# Swapping side chains on an antibody against a Christensenella barrel protein

The target was a stress responsive A/B barrel domain protein from Christensenella: MVRHIILWNIREEIAGVERVRVKEAMKRELEGLRGKIDGLLELEVVTRPLPSCNADVMLKSVFTDAQALADYIVHPEHKRVGQEFVRPVVCNRMCMDYEE

The starting binder was an antibody Fv: VH: EVKLHQSGAELVNPGASVKISCKAPGYSPVLPYIEWVKQRPGHGLEWIGEINLNNGETNYNEKFKDKATFTADTSSNTAYMQLSSLTSDDSAVYYCAKIGELYWGQGTTVTVSS VL: DIELTQSPSSMYASLGERVTITCKASQDINEYLNWFQQKPGKSPKTLIYHADKLMDGVPSRFSGSGSGQDYSLIISSLEFEDMGIYYCLQNNQLPFTFGGGTKLELK

This is the structural model for those sequences.
Amino acid sequence: MVRHIILWNIREEIAGVERVRVKEAMKRELEGLRGKIDGLLELEVVTRPLPSCNADVMLKSVFTDAQALADYIVHPEHKRVGQEFVRPVVCNRMCMDYEE
Amino acid sequence: EVKLHQSGAELVNPGASVKISCKAPGYSPVLPYIEWVKQRPGHGLEWIGEINLNNGETNYNEKFKDKATFTADTSSNTAYMQLSSLTSDDSAVYYCAKIGELYWGQGTTVTVSS
Amino acid sequence: DIELTQSPSSMYASLGERVTITCKASQDINEYLNWFQQKPGKSPKTLIYHADKLMDGVPSRFSGSGSGQDYSLIISSLEFEDMGIYYCLQNNQLPFTFGGGTKLELK
């Protein structure tokens, strides 16, 4: 199995109540990919890090194999969610993919 | 410079209604809220409320809940505010804004004739 | 509702002078405090967001500071073009609320 982990910050200009709203939208839409993409086994978005953290949002996902992850990256639903709900509001993306 | 485009100035009679439009420049499903703000000379700025352009969800400042009604046309990415039962106290400049994105419309002047 | 008390309500200052405008919130607003400038007949222009972050294109003579309930806008060396009205705005929670404004005039 392959695990796909992403960390982001929310852009600094998005503040206050809007910061909460964008995190909720990211969580709703990214987790909504469950059941729509073959080989995607688990997907969770964490939006409430402890104060010690320098990341604001984490994506945790599990795929059947590396090919399933590659197919997810180019999947139309993943591209739509990324373009509409993630890329406009995030920065400092870090990615870690690994076999388990 | 102006990211939001508002409809033009209105001169209206007391007791009438007026409807102001605010066109957003693009589709933004992750930041869908349009804020409405009233500015009168000597009274500062007041947040009237907001509308979600995608689903029509509204939040009103309690002070304005009986004065303002928000609607949205998602297909044209346009928010509307209707002001009812106009009095001279409603004469103001009205702004739409995306406060979380830190930009403002050009303003719409409403003048209620005495 | 969160009240923002802005001080002073108006002031005169000379070119080159350091100007400080304050905004006090009735409760902690977690640094979700913005400053904007409005010139006569113009729409607001945001200068500072998140208490101390300068908007792109705003001169470096502008700065913000503060935390909790107490915030300041500072103009390190006043320019003629800085005349106008300054407002604070909290976007920590609904309803969004504004300070009463500070009219800055040339002495």

Numbering runs sequentially along each chain and follows no antibody scheme. All the structures and outcomes here were computed, and none was measured.

The site on the target had two parts. A loop from Glu12 to Gly16 led into a helix carrying Val17, Glu18, Arg21 and Val22. Nearby, helical Glu84 and Phe85 joined loop residues Pro88 and Val89 in a largely nonpolar patch. Heavy CDR-H1 lay on that patch, heavy Glu50 formed a salt bridge with target Arg21, and heavy CDR-H3 and the light chain met the first loop and the start of the helix.

Each step was made on the best design so far, the incumbent, and compared with it.

## 1. Heavy Leu31Pro/Gly100Asp

Heavy Leu31, in CDR-H1, rested against target Val22 and Val89, while heavy Gly100, in CDR-H3, grazed target Glu13, Ile14 and Glu18. With both swapped, the design scored far below the incumbent.

The model found no reliable placement for the antibody, leaving no new contacts to inspect. Proline may have distorted the loop, or aspartate may have been crowded and repelled beside the target's glutamates.

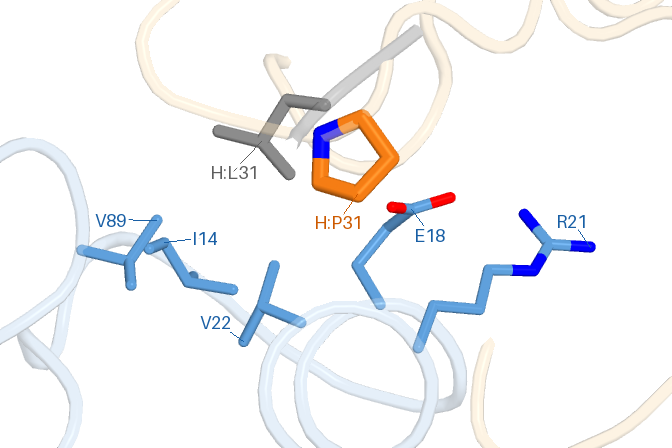
Heavy Leu31Pro near target Val22 and Val89, with the old side chain in gray, the new one in orange and target residues in blue. These views use one predicted model apiece and draw its polar contacts as dashes; the text follows the consensus of the predictions, so the two can differ.

## 2. Heavy Val30Leu

This swap lengthened a CDR-H1 side chain nestled among target Val22, Phe85, Pro88 and Val89. The modelled interaction got weaker.

Leucine kept only Pro88 and Val89 of that group, and neighboring heavy Leu31 lost its hold on target Val22 and Val89. Both side chains are nonpolar, so the likely problem was shape: the longer one may have propped the loop away from the patch.

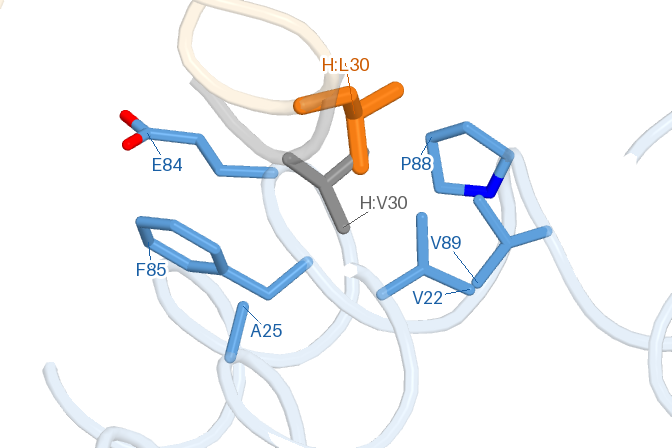
Heavy Val30Leu with target Val22, Phe85, Pro88 and Val89.

## 3. Light Asn92Gly/Gln93Glu

In CDR-L3, light Asn92 brushed target Gly16 and Val17, and light Gln93 had no lasting contact. The pair of swaps was computed to be favorable, and this design became the incumbent.

Light Gly92 kept the same faint contacts, and light Glu93 just reached target Val17, which hardly explains the gain. Glycine might have eased the backbone beside light Asn91, a hydrogen bond partner of target Val17, but neither swap was tested alone.

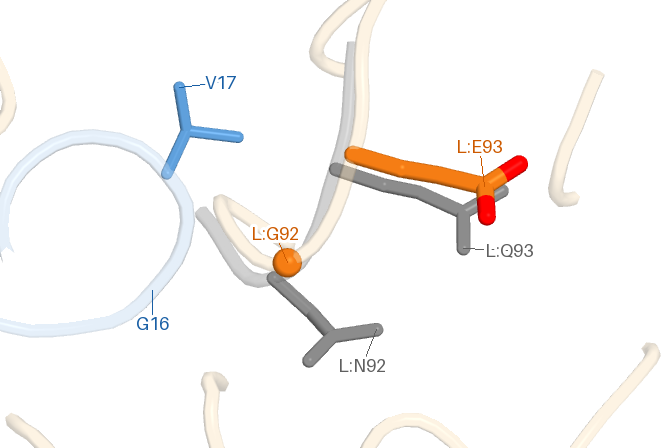
Light Asn92Gly/Gln93Glu beside target Gly16 and Val17.

## 4. Heavy Gly100Asp and light Gly92Ser

Two glycines gained side chains: heavy Gly100, close to target Glu13, Ile14 and Glu18, and light Gly92, close to target Gly16 and Val17. By the model, the result was far less likely to bind.

No dependable complex emerged. This collapse shared heavy Gly100Asp with step 1, which casts suspicion on putting an acid near target Glu13 and Glu18, although another swap accompanied it each time.

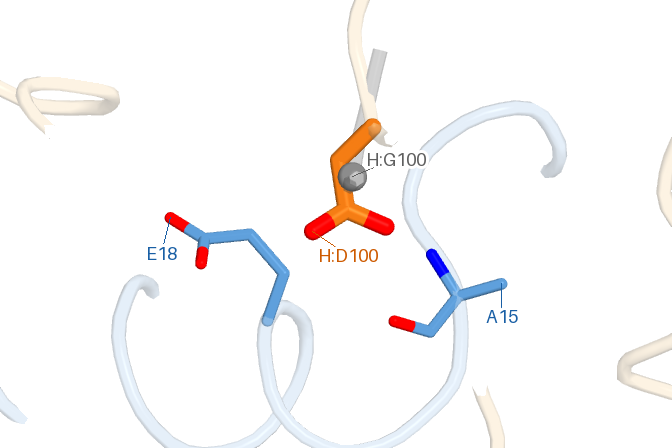
Heavy Gly100Asp with target Ala15 and Glu18.

## 5. Light Leu33Val

Light Leu33, in CDR-L1, made no regular contact with the target. Shortening it to valine left the score about level, and the incumbent stayed.

Valine did not engage the target either. The position apparently accepted a smaller nonpolar residue.

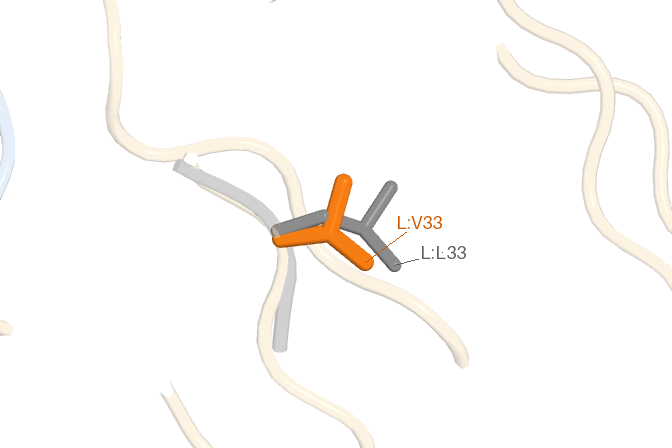
Light Leu33Val, with no target residue near enough to draw.

## 6. Heavy Pro29Ser and light Leu33Val

Heavy Pro29, in CDR-H1, lay against target Glu84 and Phe85, while light Leu33 was off the interface. Together, the swaps scored below the incumbent.

Serine stayed against target Glu84 and hydrogen bonded to its backbone, but let go of Phe85. Heavy Val30 lost target Val22 and heavy Leu31 lost target Val89, though light His50 picked up target Ala15. Since light Leu33Val alone was neutral, serine was the likelier cause. Proline's rigid ring may have held its neighbors on the patch.

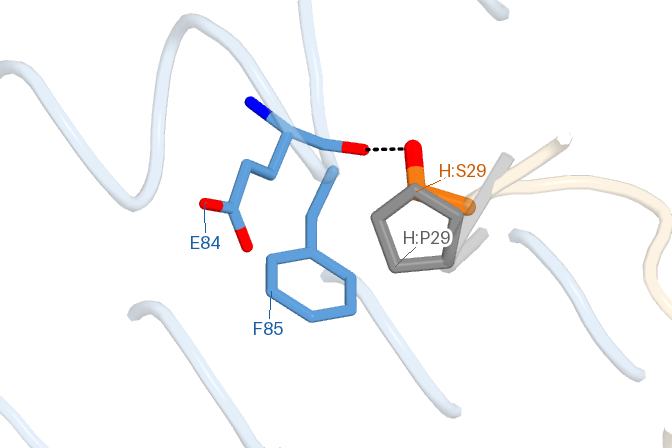
Heavy Pro29Ser next to target Glu84 and Phe85.

## 7. Heavy Glu35Gln and light Gly92Lys

Heavy Glu35, in CDR-H1, held a negative charge near that of target Glu18, and light Gly92 skimmed target Gly16 and Val17. The modelled interaction was essentially unchanged, so neither swap was kept.

Glutamine removed the like-charge pairing and touched Glu18 only faintly, while lysine skimmed the same residues as glycine. Either the repulsion cost little, or lysine offset the benefit of removing it.

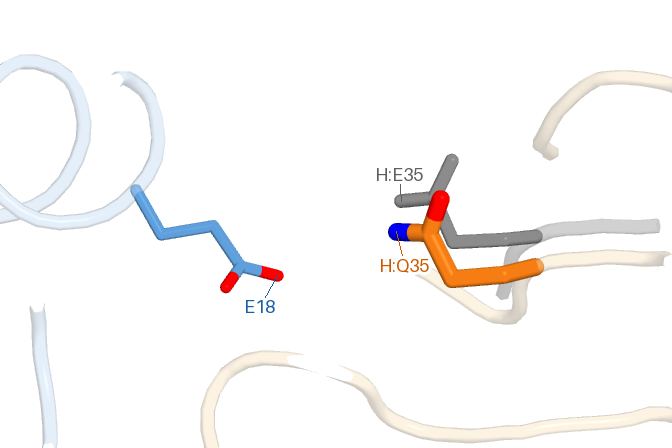
Heavy Glu35Gln near target Glu18.

## 8. Heavy Tyr27Arg/Pro29Ala

Both CDR-H1 residues leaned on target Glu84, and heavy Pro29 also met target Phe85. Replacing them was computed to be unfavorable.

Arginine formed no stable contact, despite the acid nearby. Alanine kept proline's partners, yet heavy Val30 again lost target Val22, and heavy Leu31 lost target Val89. That echo of step 6 suggests proline supported the loop's shape, though losing the tyrosine may also have mattered.

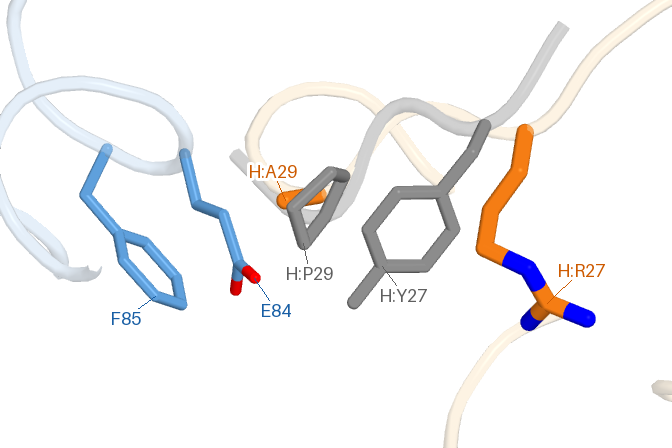
Heavy Tyr27Arg/Pro29Ala with target Glu84 and Phe85.

## 9. Heavy Val30Leu/Tyr33Trp

This step enlarged heavy Val30, on the nonpolar patch, and heavy Tyr33, which lay against target Arg21. The design fell far below the incumbent.

The antibody could not be placed with any certainty. Leucine had already hurt in step 2, and the larger drop here suggests that tryptophan's bulk added to the strain on CDR-H1.

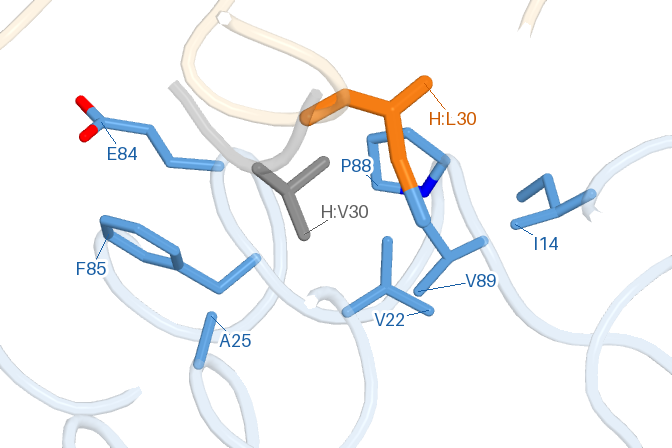
Heavy Val30Leu among target Val22, Ala25, Phe85, Pro88 and Val89.

## 10. Heavy Asn59Asp and light Gly92Phe

Heavy Asn59, in CDR-H2, just reached target Arg21, and light Gly92 sat at the edge of target Gly16 and Val17. The swaps made binding less likely, by the model.

Aspartate formed no salt bridge and lost even the faint contact with Arg21. Phenylalanine found no new partners, although light Tyr32 gained target Arg19. These contacts do not show which swap did the harm.

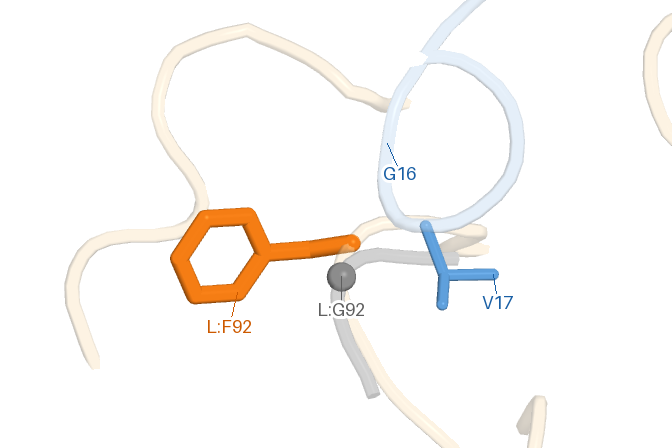
Light Gly92Phe beside target Gly16 and Val17.

## 11. Heavy Ile99Leu and light Leu33Val

Neither heavy Ile99, in CDR-H3, nor light Leu33 touched the target consistently. The modelled interaction got stronger, and both swaps passed into the new incumbent.

The new side chains also stayed off the target, but contacts changed around them. Heavy Gly100 gained a backbone-to-backbone hydrogen bond with target Ala15, and heavy Leu102 settled against that alanine as light Tyr32 left it. Heavy Glu35 and Glu50 were no longer close to the like charge of target Glu18.

Light Leu33Val had done little alone, so heavy Ile99Leu, by itself or in combination, probably reseated CDR-H3 against the target loop.

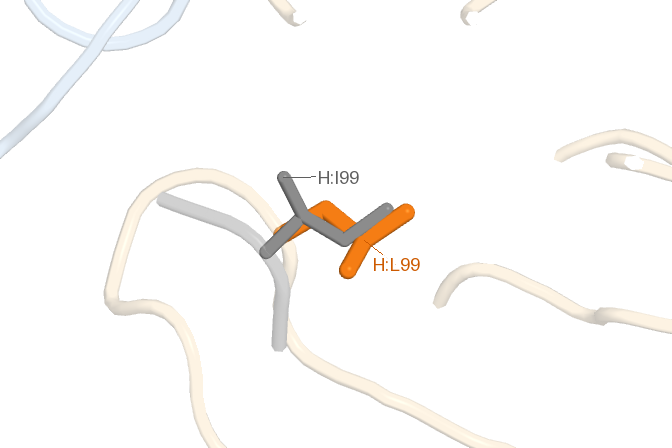
Heavy Ile99Leu, with no target residue close enough to show.

## 12. Light Tyr49Asn

Light Tyr49, a framework residue, pressed against target Glu12 and Glu13. The asparagine variant scored above the incumbent and replaced it.

The ring's packing gave way to a hydrogen bond with the backbone of target Glu12. A small amide plausibly suited this polar loop better than a large aromatic group. As the only swap, it earned the credit.

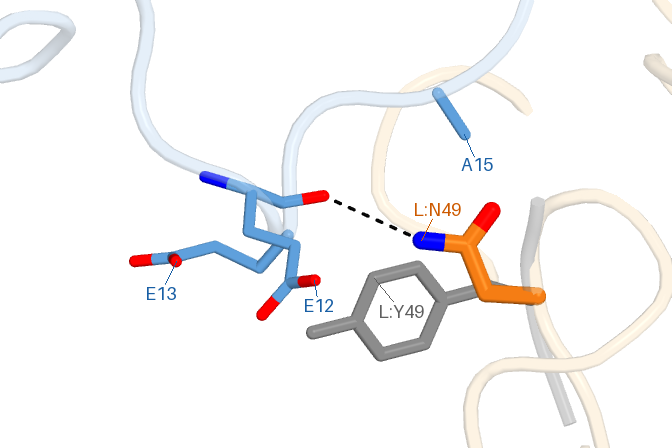
Light Tyr49Asn with target Glu12, Glu13 and Ala15.

## 13. Light Tyr32Arg/Lys53Arg

Light Tyr32, in CDR-L1, covered target Gly16, and light Lys53, in CDR-L2, lay along target Glu12. Two arginines made no real difference to the prediction, and the incumbent held.

Light Arg32 still covered Gly16, while light Arg53 only grazed Glu12. Neither formed a salt bridge, which may be why extra positive charge brought no benefit near this acidic loop.

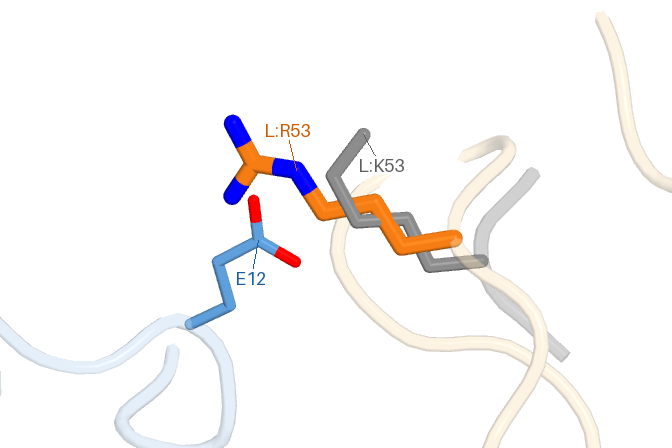
Light Lys53Arg near target Glu12.

## 14. Heavy Glu50Asp and light Leu94Pro

Heavy Glu50, in CDR-H2, made the salt bridge to target Arg21, which light Leu94, in CDR-L3, also brushed. These swaps weakened the modelled interaction.

Both new residues were only marginally in touch with Arg21, and the bridge was gone. Aspartate is one carbon shorter than glutamate and probably lacked the reach, though proline may have had its own cost.

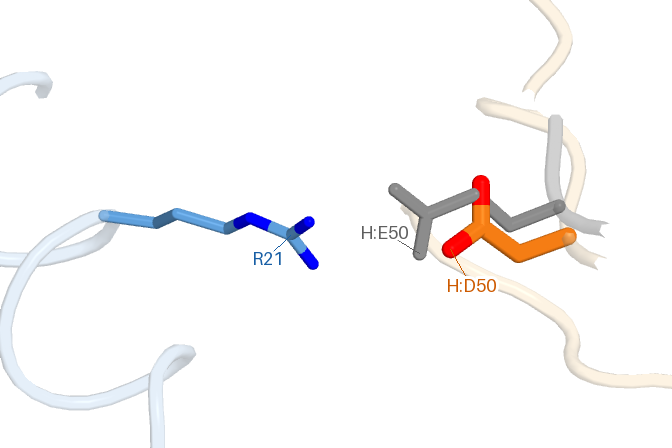
Heavy Glu50Asp with target Arg21.

## 15. Heavy Tyr33His and light Leu94Ile

Heavy Tyr33 rested on target Arg21, with light Leu94 at that arginine's fringe. The variant scored on a par with the incumbent and was not adopted.

Histidine kept Arg21 and added packing and a hydrogen bond to target Glu18, while isoleucine remained peripheral. The new bond may merely have repaid the cost of taking polar groups out of water.

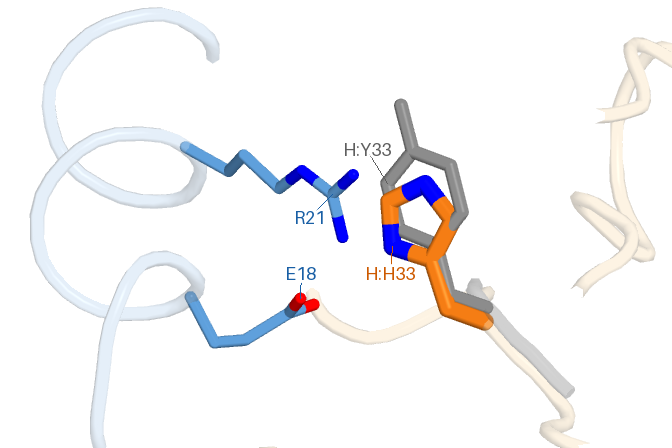
Heavy Tyr33His beside target Glu18 and Arg21.

## The final design and what the target wants

The best design came from step 12 and scored far above the start, with a confidently predicted interface. It carried heavy Ile99Leu and light Leu33Val/Tyr49Asn/Asn92Gly/Gln93Glu.

Its sequence was: VH: EVKLHQSGAELVNPGASVKISCKAPGYSPVLPYIEWVKQRPGHGLEWIGEINLNNGETNYNEKFKDKATFTADTSSNTAYMQLSSLTSDDSAVYYCAKLGELYWGQGTTVTVSS VL: DIELTQSPSSMYASLGERVTITCKASQDINEYVNWFQQKPGKSPKTLINHADKLMDGVPSRFSGSGSGQDYSLIISSLEFEDMGIYYCLQNGELPFTFGGGTKLELK

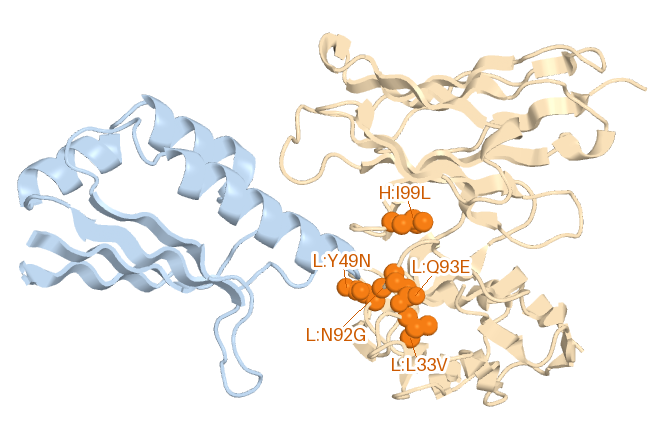
The whole final complex, with the target in pale blue, the binder in pale orange and side chains that differ from the start as orange spheres.

On the target patch of Val22, Phe85, Pro88 and Val89, the predictions favored a closely fitted nonpolar loop: rigid heavy Pro29, compact heavy Val30 and heavy Leu31, flanked by heavy Tyr27 on target Glu84. At target Arg21, they favored an acid with the reach of heavy Glu50 and a modest ring at heavy 33, either tyrosine or histidine.

Along target Glu12 to Val17, they favored hydrogen bonds to the backbone, from the small amide of light Asn49 and the main chains of heavy Gly100 and light Asn91. Heavy Leu102 and light Tyr32, Lys53 and Phe96 supplied the surrounding packing. Heavy Leu99 and the light Gly92/Glu93 pair seemed to help with little or no direct contact.

The predictions argued against extra bulk at heavy 30 and, less directly because the swaps came in pairs, against replacing heavy Pro29, shortening heavy Glu50, or introducing heavy Pro31, Trp33 or Asp100. Placing a charge near an opposite one on the target was not enough to improve predicted binding.